The target is ATP synthase subunit delta from Clostridia, possibly a single domain of it.

Target sequence: MIDESAPVYAKAMFDVAEETETTDEVLAQFSEVVKTIKENKDLSDVLKTPFILADDKKAILEKIFSDTTDIYLINFLKVLIDRKKIRYIDDVYHRFVKLVNDKKTLEKGTVYSVVALSDEEIKELEAKMSKKFSRVVKLENKIDKSLMGGVFIKIGNKEIDGTVRSRINGLKKELSKMI

Starting binder sequence: GDEEVKEIVSLIQKIVKLLQDEELPKDEELQIAFTKDSIKLYSAFEQAYRKGKIKEVVIKVYKELGDNPAAKKLLIEQYKRFDGNVDEIIEEVQ

Modelled complex:
Amino acid sequence: MIDESAPVYAKAMFDVAEETETTDEVLAQFSEVVKTIKENKDLSDVLKTPFILADDKKAILEKIFSDTTDIYLINFLKVLIDRKKIRYIDDVYHRFVKLVNDKKTLEKGTVYSVVALSDEEIKELEAKMSKKFSRVVKLENKIDKSLMGGVFIKIGNKEIDGTVRSRINGLKKELSKMI
Amino acid sequence: GDEEVKEIVSLIQKIVKLLQDEELPKDEELQIAFTKDSIKLYSAFEQAYRKGKIKEVVIKVYKELGDNPAAKKLLIEQYKRFDGNVDEIIEEVQ
């Protein structure tokens, strides 16, 4: 079942999990919650029906999950019940998984240049670096007027030196070896 | 102690501010913030309940909220979820 508000709920739960440093635990527990609901038709039906009070639905979830599930995840399910969105929990879960996976593959870096790069130039470099490192790379442009030209990219502990100065120094070293 | 009260006061004030005429905001970022604060508020009350401190916390939060009827309404609704006696709270804060 798919709902346009599912990204909102997934992002909210992801942000809470990140802020409380429980993302890996919540990821595993959320998977088990969704599996349990999908595998148990009676539970799925109870959660979907408008004829059962929200407080009764919350009590059922508490009874089933309280001993095995993080307090923030249980209370997130209660928020979904209050908003009448619990029926979309599978869509919410898959969007949460995507957020976790994107975070694990995100790499932040800096690109230094003599003049400011356009947004298009930055996006082009990000795409190239993302392909090179098999990660989602995001770059912040910083000005370094000591560069002769080209760019210098720093991603974590890795450096990519596409500067004119580096190219000239490389040629000087090769010439020194010939002498 | 006082850290729990300050957290709950802050969460209630944020939630009430995000609601316009008791309706959810239409803006996606504000809906995310509302949902996050709701999760945290539920969790803060549950933690106070598990420590046997929920009545003490509710009284202190009630006093700290001052003249804010919408915030006090939300507080009382949360206390009722833990089978709390609202009359006891009103009597204590007078």

Every structure and binding effect described here is computed, not measured.

## Variant 1: E28L/Y42V

Relative to the starting design, our first template, E28L/Y42V is predicted to strongly disfavor complex formation. Binder Y42 hydrogen-bonds to target K58 and D82 and lies against N75 and V79; valine reaches only N75. Binder L28 only grazes target V8, where glutamate packs. Losing the tyrosine is probably the greater cost.

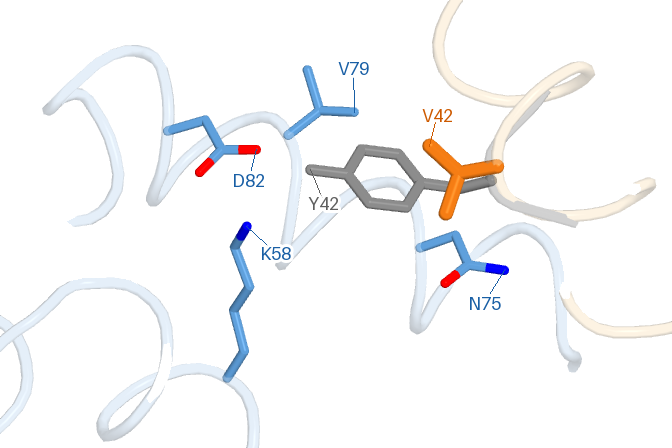
Y42V near target K58, N75, V79 and D82, with the old side chain gray, the new one orange and target residues blue. Only one of the repeated predictions is pictured each time, with dashes for its possible hydrogen bonds; some don't hold up in repeat predictions, and the text doesn't count them.

## Variant 2: S43A/Q47R

S43A/Q47R versus the template: stronger predicted binding. Alanine gives up serine's hydrogen bond to target N75 and contact with I71, but stays against Y72. Where glutamine only brushes the target, arginine rests on I71 and hydrogen-bonds to Y72. That added reach may explain the gain, though neither mutation is tested alone. This variant becomes the template.

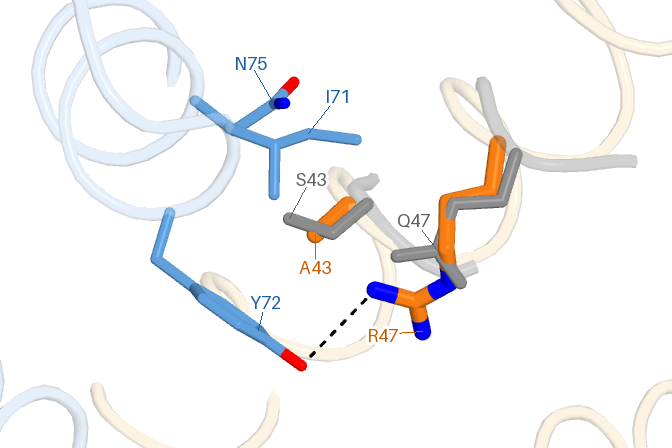
S43A/Q47R with target I71, Y72 and N75.

## Variant 3: F34Q/E46W

If F34Q/E46W is made, binding is expected to be poorer. Binder position 34 exchanges packing against target R83 for a hydrogen bond. Tryptophan covers target E62, S66 and I71 and removes a repulsion with E62, but forfeits glutamate's salt bridge to K78. The new contacts apparently do not repay the losses.

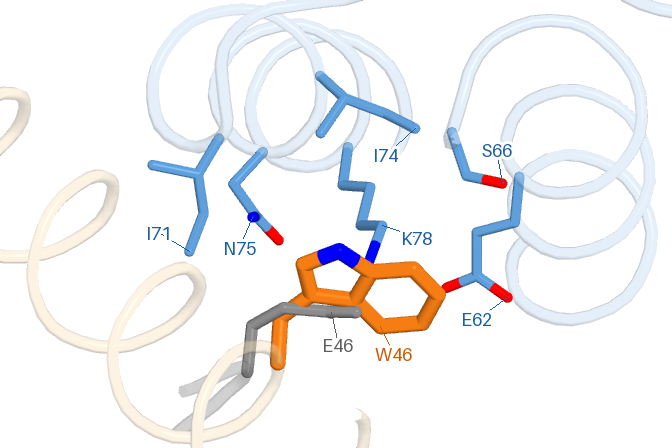
E46W with target E62, S66, I71 and K78.

## Variant 4: T35S/Y42R

Per the model, T35S/Y42R probably impairs recognition severely. Serine, a methyl group short of threonine, keeps target Y9 but loses A12. Arginine forms a salt bridge with target D82, yet loses the K78 contact and brings positive charge near K58. A neutral aromatic ring may suit this mixed-charge patch better.

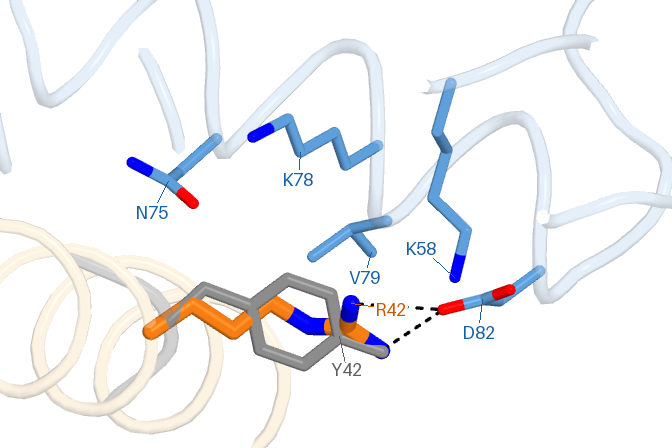
Y42R with target K58, N75, K78, V79 and D82.

## Variant 5: K26E/I32V

K26E/I32V leaves predicted affinity about as it is. Valine touches the same target residues as isoleucine, V8, K11 and A12, so the smaller branched side chain seems sufficient. Binder position 26, in a loop, makes no lasting target contact with either charge. Neither mutation is kept.

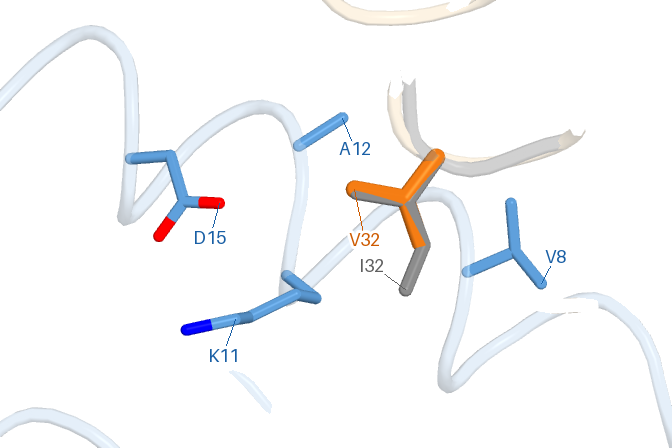
I32V with target V8, K11 and A12.

## Variant 6: E46H/R47W

Binding is modelled for E46H/R47W, which neither helps nor hurts appreciably. Histidine loses the salt bridge to target K78 but hydrogen-bonds to N75 and to E62, previously a like-charged neighbor. Tryptophan retains target I71 without arginine's hydrogen bond to Y72. Gains and losses may cancel, and the template stays.

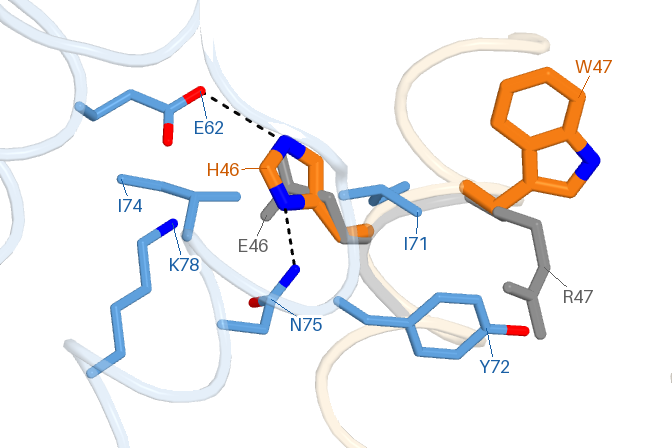
E46H/R47W with target E62, I71, Y72, N75 and K78.

## Variant 7: I39W/R81N

Relative to the template, I39W/R81N is predicted to greatly disfavor complex formation. Binder I39 sits among target A12, V16, Y72 and F76. Tryptophan adds target M13, N75 and a hydrogen bond to the Y72 backbone, but loses A12. Binder K40 and A43 also lose target E19 and Y72, respectively, suggesting that the large ring disturbs its neighbors. Binder N81 sheds a repulsion with target K58 but hardly reaches it.

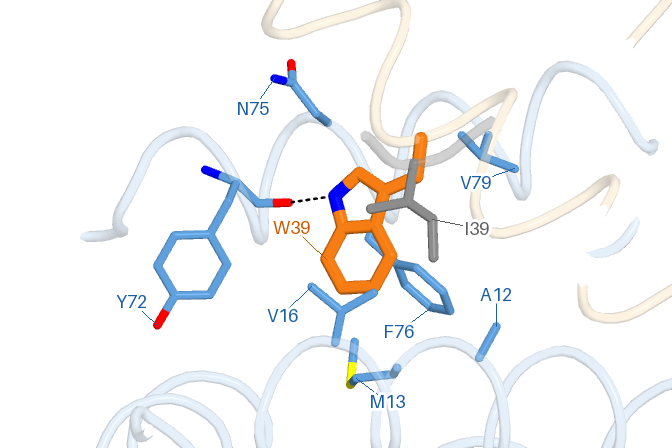
I39W with target A12, M13, V16, Y72 and F76.

## Variant 8: E28I/Y42I

E28I/Y42I versus the template: much weaker computed binding. Binder I28 gains packing against target V8, but binder I42 keeps only target N75, losing K78, V79 and the hydrogen bond to D82. As with valine, a branched aliphatic residue seems unable to replace tyrosine's reach and hydroxyl.

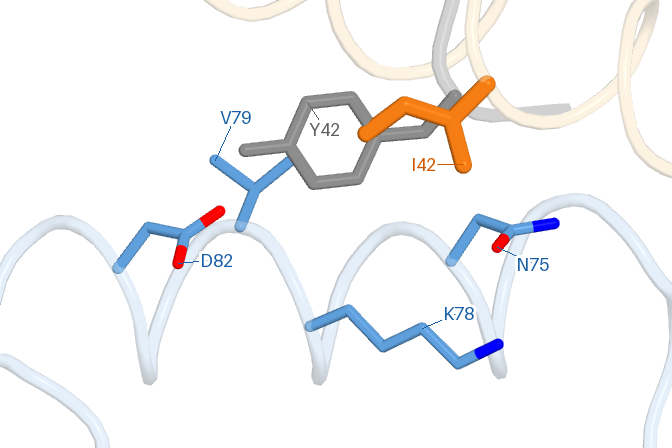
Y42I with target N75, K78, V79 and D82.

## Variant 9: L24R/K36L

With L24R/K36L, binding is expected to be comparable. Binder L36 still lies against target D15 and V16, but lacks lysine's A12 contact and E19 salt bridge, which therefore looks dispensable. Neither residue at binder position 24 engages the target consistently. The template is unchanged.

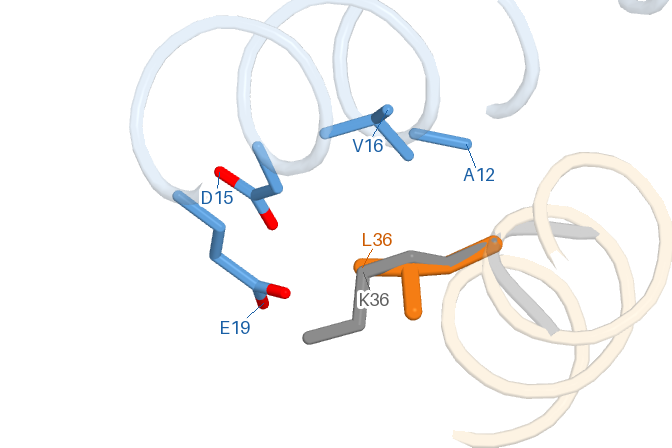
K36L with target A12, D15, V16 and E19.

## Variant 10: F34L/A43L

Per the model, F34L/A43L probably impairs recognition substantially. Binder L34 nearly loses contact with target R83. Binder L43 touches target I71 as well as Y72, but Y72 loses its packing with binder I39 and its hydrogen bond to binder R47. Extra bulk at 43 may crowd out these interactions.

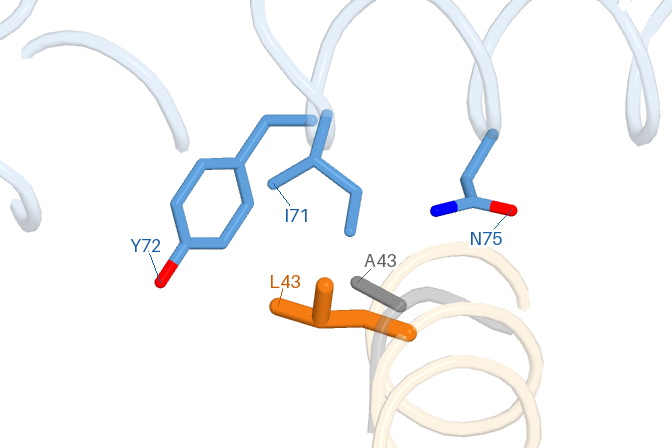
A43L with target I71, Y72 and N75.

## Variant 11: E28Q/A43E

E28Q/A43E sharply weakens predicted affinity. Both residues gain packing, glutamine against target V8 and glutamate against target I71. However, binder F34, I39 and E46 lose target R83, A12 and I71, respectively. A larger, charged residue at 43 plausibly shifts how the helix sits.

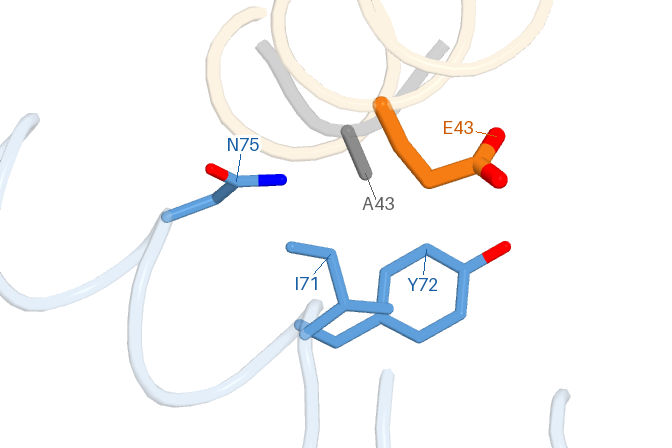
A43E with target I71, Y72 and N75.

## Variant 12: K36E/E46M

Binding is computed for K36E/E46M, and the pair helps. Methionine gives up the salt bridge to target K78, but removes the repulsion with E62 and lies along I71, I74 and N75. Binder E36 keeps lysine's packing, while losing the bridge to target E19 and approaching like-charged D15. Binder T35 and Y42 gain hydrogen bonds to target R83 and K58, respectively. Methionine's fit to a largely nonpolar patch is a plausible cause, though not isolated. Both mutations enter the template.

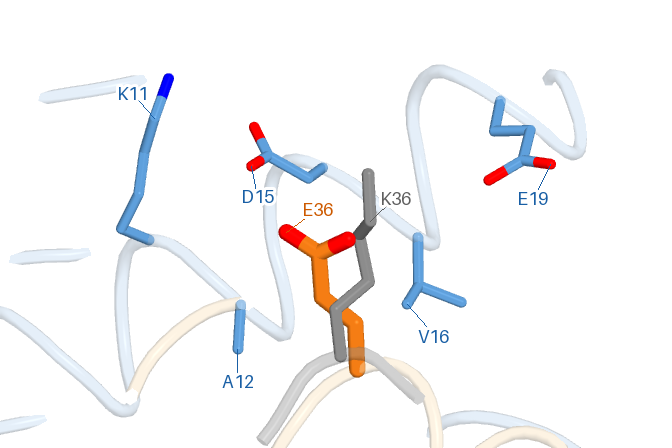
K36E with target A12, D15, V16 and E19.

## Variant 13: L19E/F34Y

Relative to the new template, L19E/F34Y is predicted to heavily disfavor complex formation. Tyrosine fails to keep phenylalanine's contact with target R83, which also loses hydrogen bonds to binder T35 and S38. Binder position 19 has no steady target contact either way, though a charge there could unsettle the binder's fold.

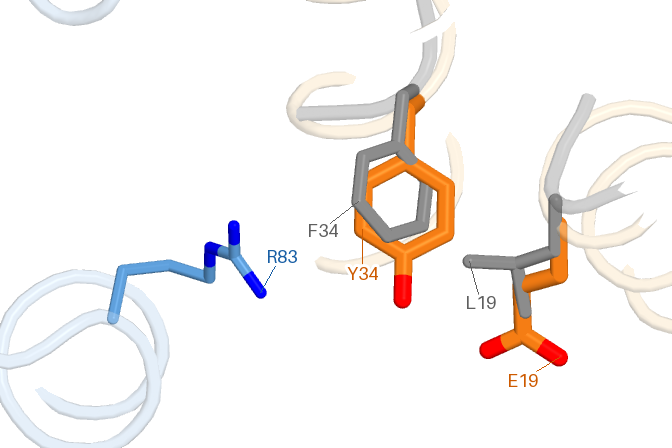
L19E/F34Y with target R83.

## Variant 14: A43R/R50K

A43R/R50K versus the template: far weaker predicted binding. In the template, binder A43 nestles against target I71 and Y72, and binder R50 hydrogen-bonds to target S66. The variant cannot be placed reliably, so its contacts are unknown. Crowding at 43 would fit the leucine and glutamate results.

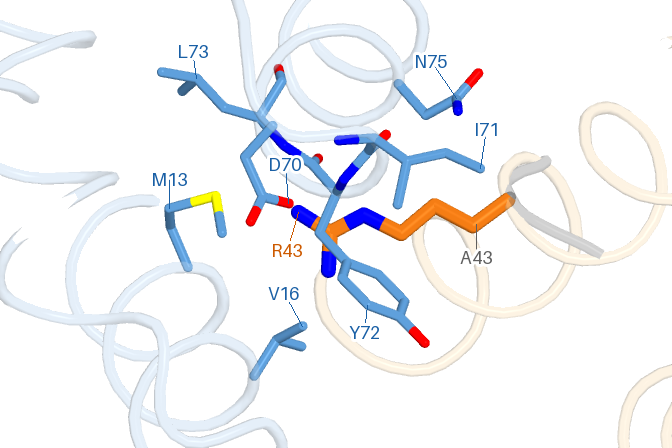
A43R laid onto the template's pose, with target D70, I71, Y72 and N75.

## Variant 15: S38F/K40G

If S38F/K40G is made, binding is expected to be much poorer. No trustworthy arrangement of the complex emerges. Binder S38 normally touches target V79 and hydrogen-bonds to R83, in a space perhaps too tight for phenylalanine. Glycine cannot form lysine's salt bridge to target E19 and may loosen the helix.

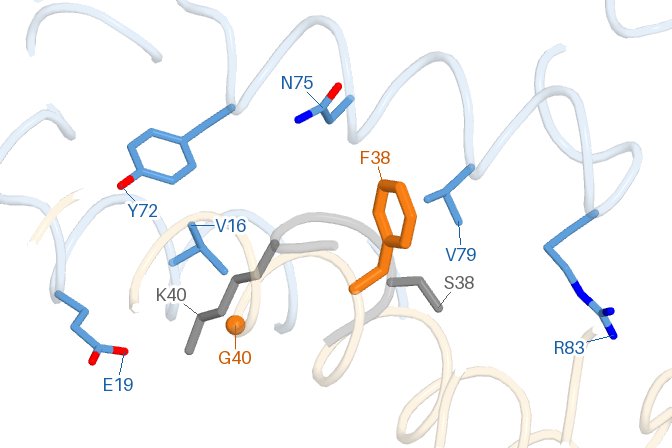
S38F/K40G with target E19, V79 and R83.

## Variant 16: I32F/A43S

Per the model, I32F/A43S probably impairs recognition greatly. Phenylalanine keeps target K11 and A12 but loses V8, as does neighboring binder Q31. Serine keeps target Y72 but loses I71. Since valine is tolerated at 32, the ring may be too bulky, although the return to serine could also contribute.

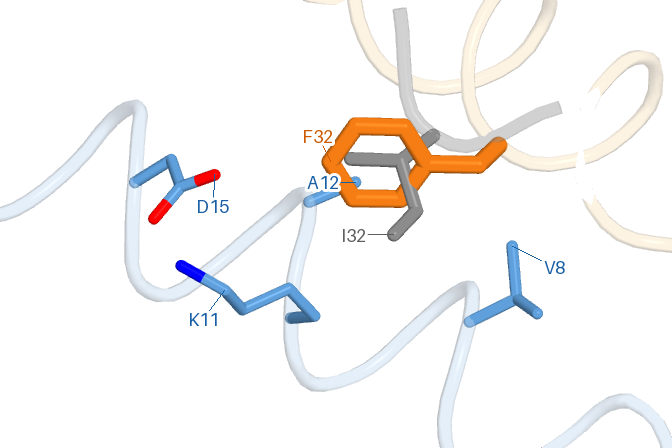
I32F with target V8, K11 and A12.

## Variant 17: A43L/R81W

A43L/R81W weakens predicted affinity by a wide margin. The binder's placement is too uncertain to assign contacts. Leucine again enlarges the residue facing target I71 and Y72, while tryptophan cannot supply arginine's salt bridge to target D82. Either could be responsible.

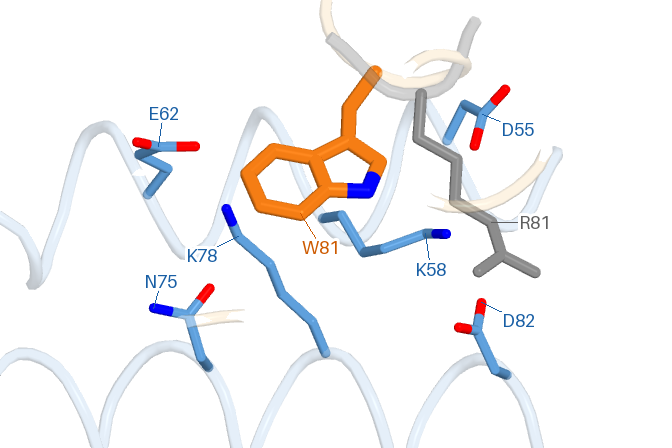
R81W laid onto the template's pose, with target K58, K78 and D82.

## What the target wants

The best design is variant 12, which carries K36E/S43A/E46M/Q47R. Its interface is confidently modelled, and it is predicted to bind better than the start.

Final binder sequence: GDEEVKEIVSLIQKIVKLLQDEELPKDEELQIAFTEDSIKLYAAFMRAYRKGKIKEVVIKVYKELGDNPAAKKLLIEQYKRFDGNVDEIIEEVQ

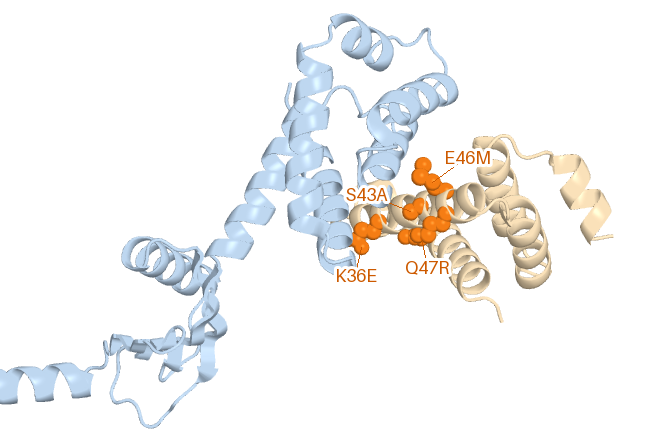
The final complex, with the target pale blue, the binder pale orange and side chains that differ from the start as orange spheres.

The binder's second helix carries most of the interface. Because mutations come in pairs, preferences at single positions are inferences. At the center, the predictions favor binder I39 against target A12, V16, Y72 and F76, binder Y42 spanning target K58 and D82, and a small alanine at 43 facing target I71 and Y72.

Around these, they favor a modest branched residue at 32, flexible nonpolar methionine at 46 and arginine at 47. They also support retaining binder F34, T35 and S38 around target R83, and the salt bridges from binder K40 and R81 to target E19 and D82. Binder positions 24, 26 and 36 appear tolerant.

The predictions argue against extra bulk at binder positions 32, 38, 39 and especially 43, against aliphatic or positively charged replacements for Y42, and against charging position 19. Added contacts deserve caution when neighboring residues lose theirs.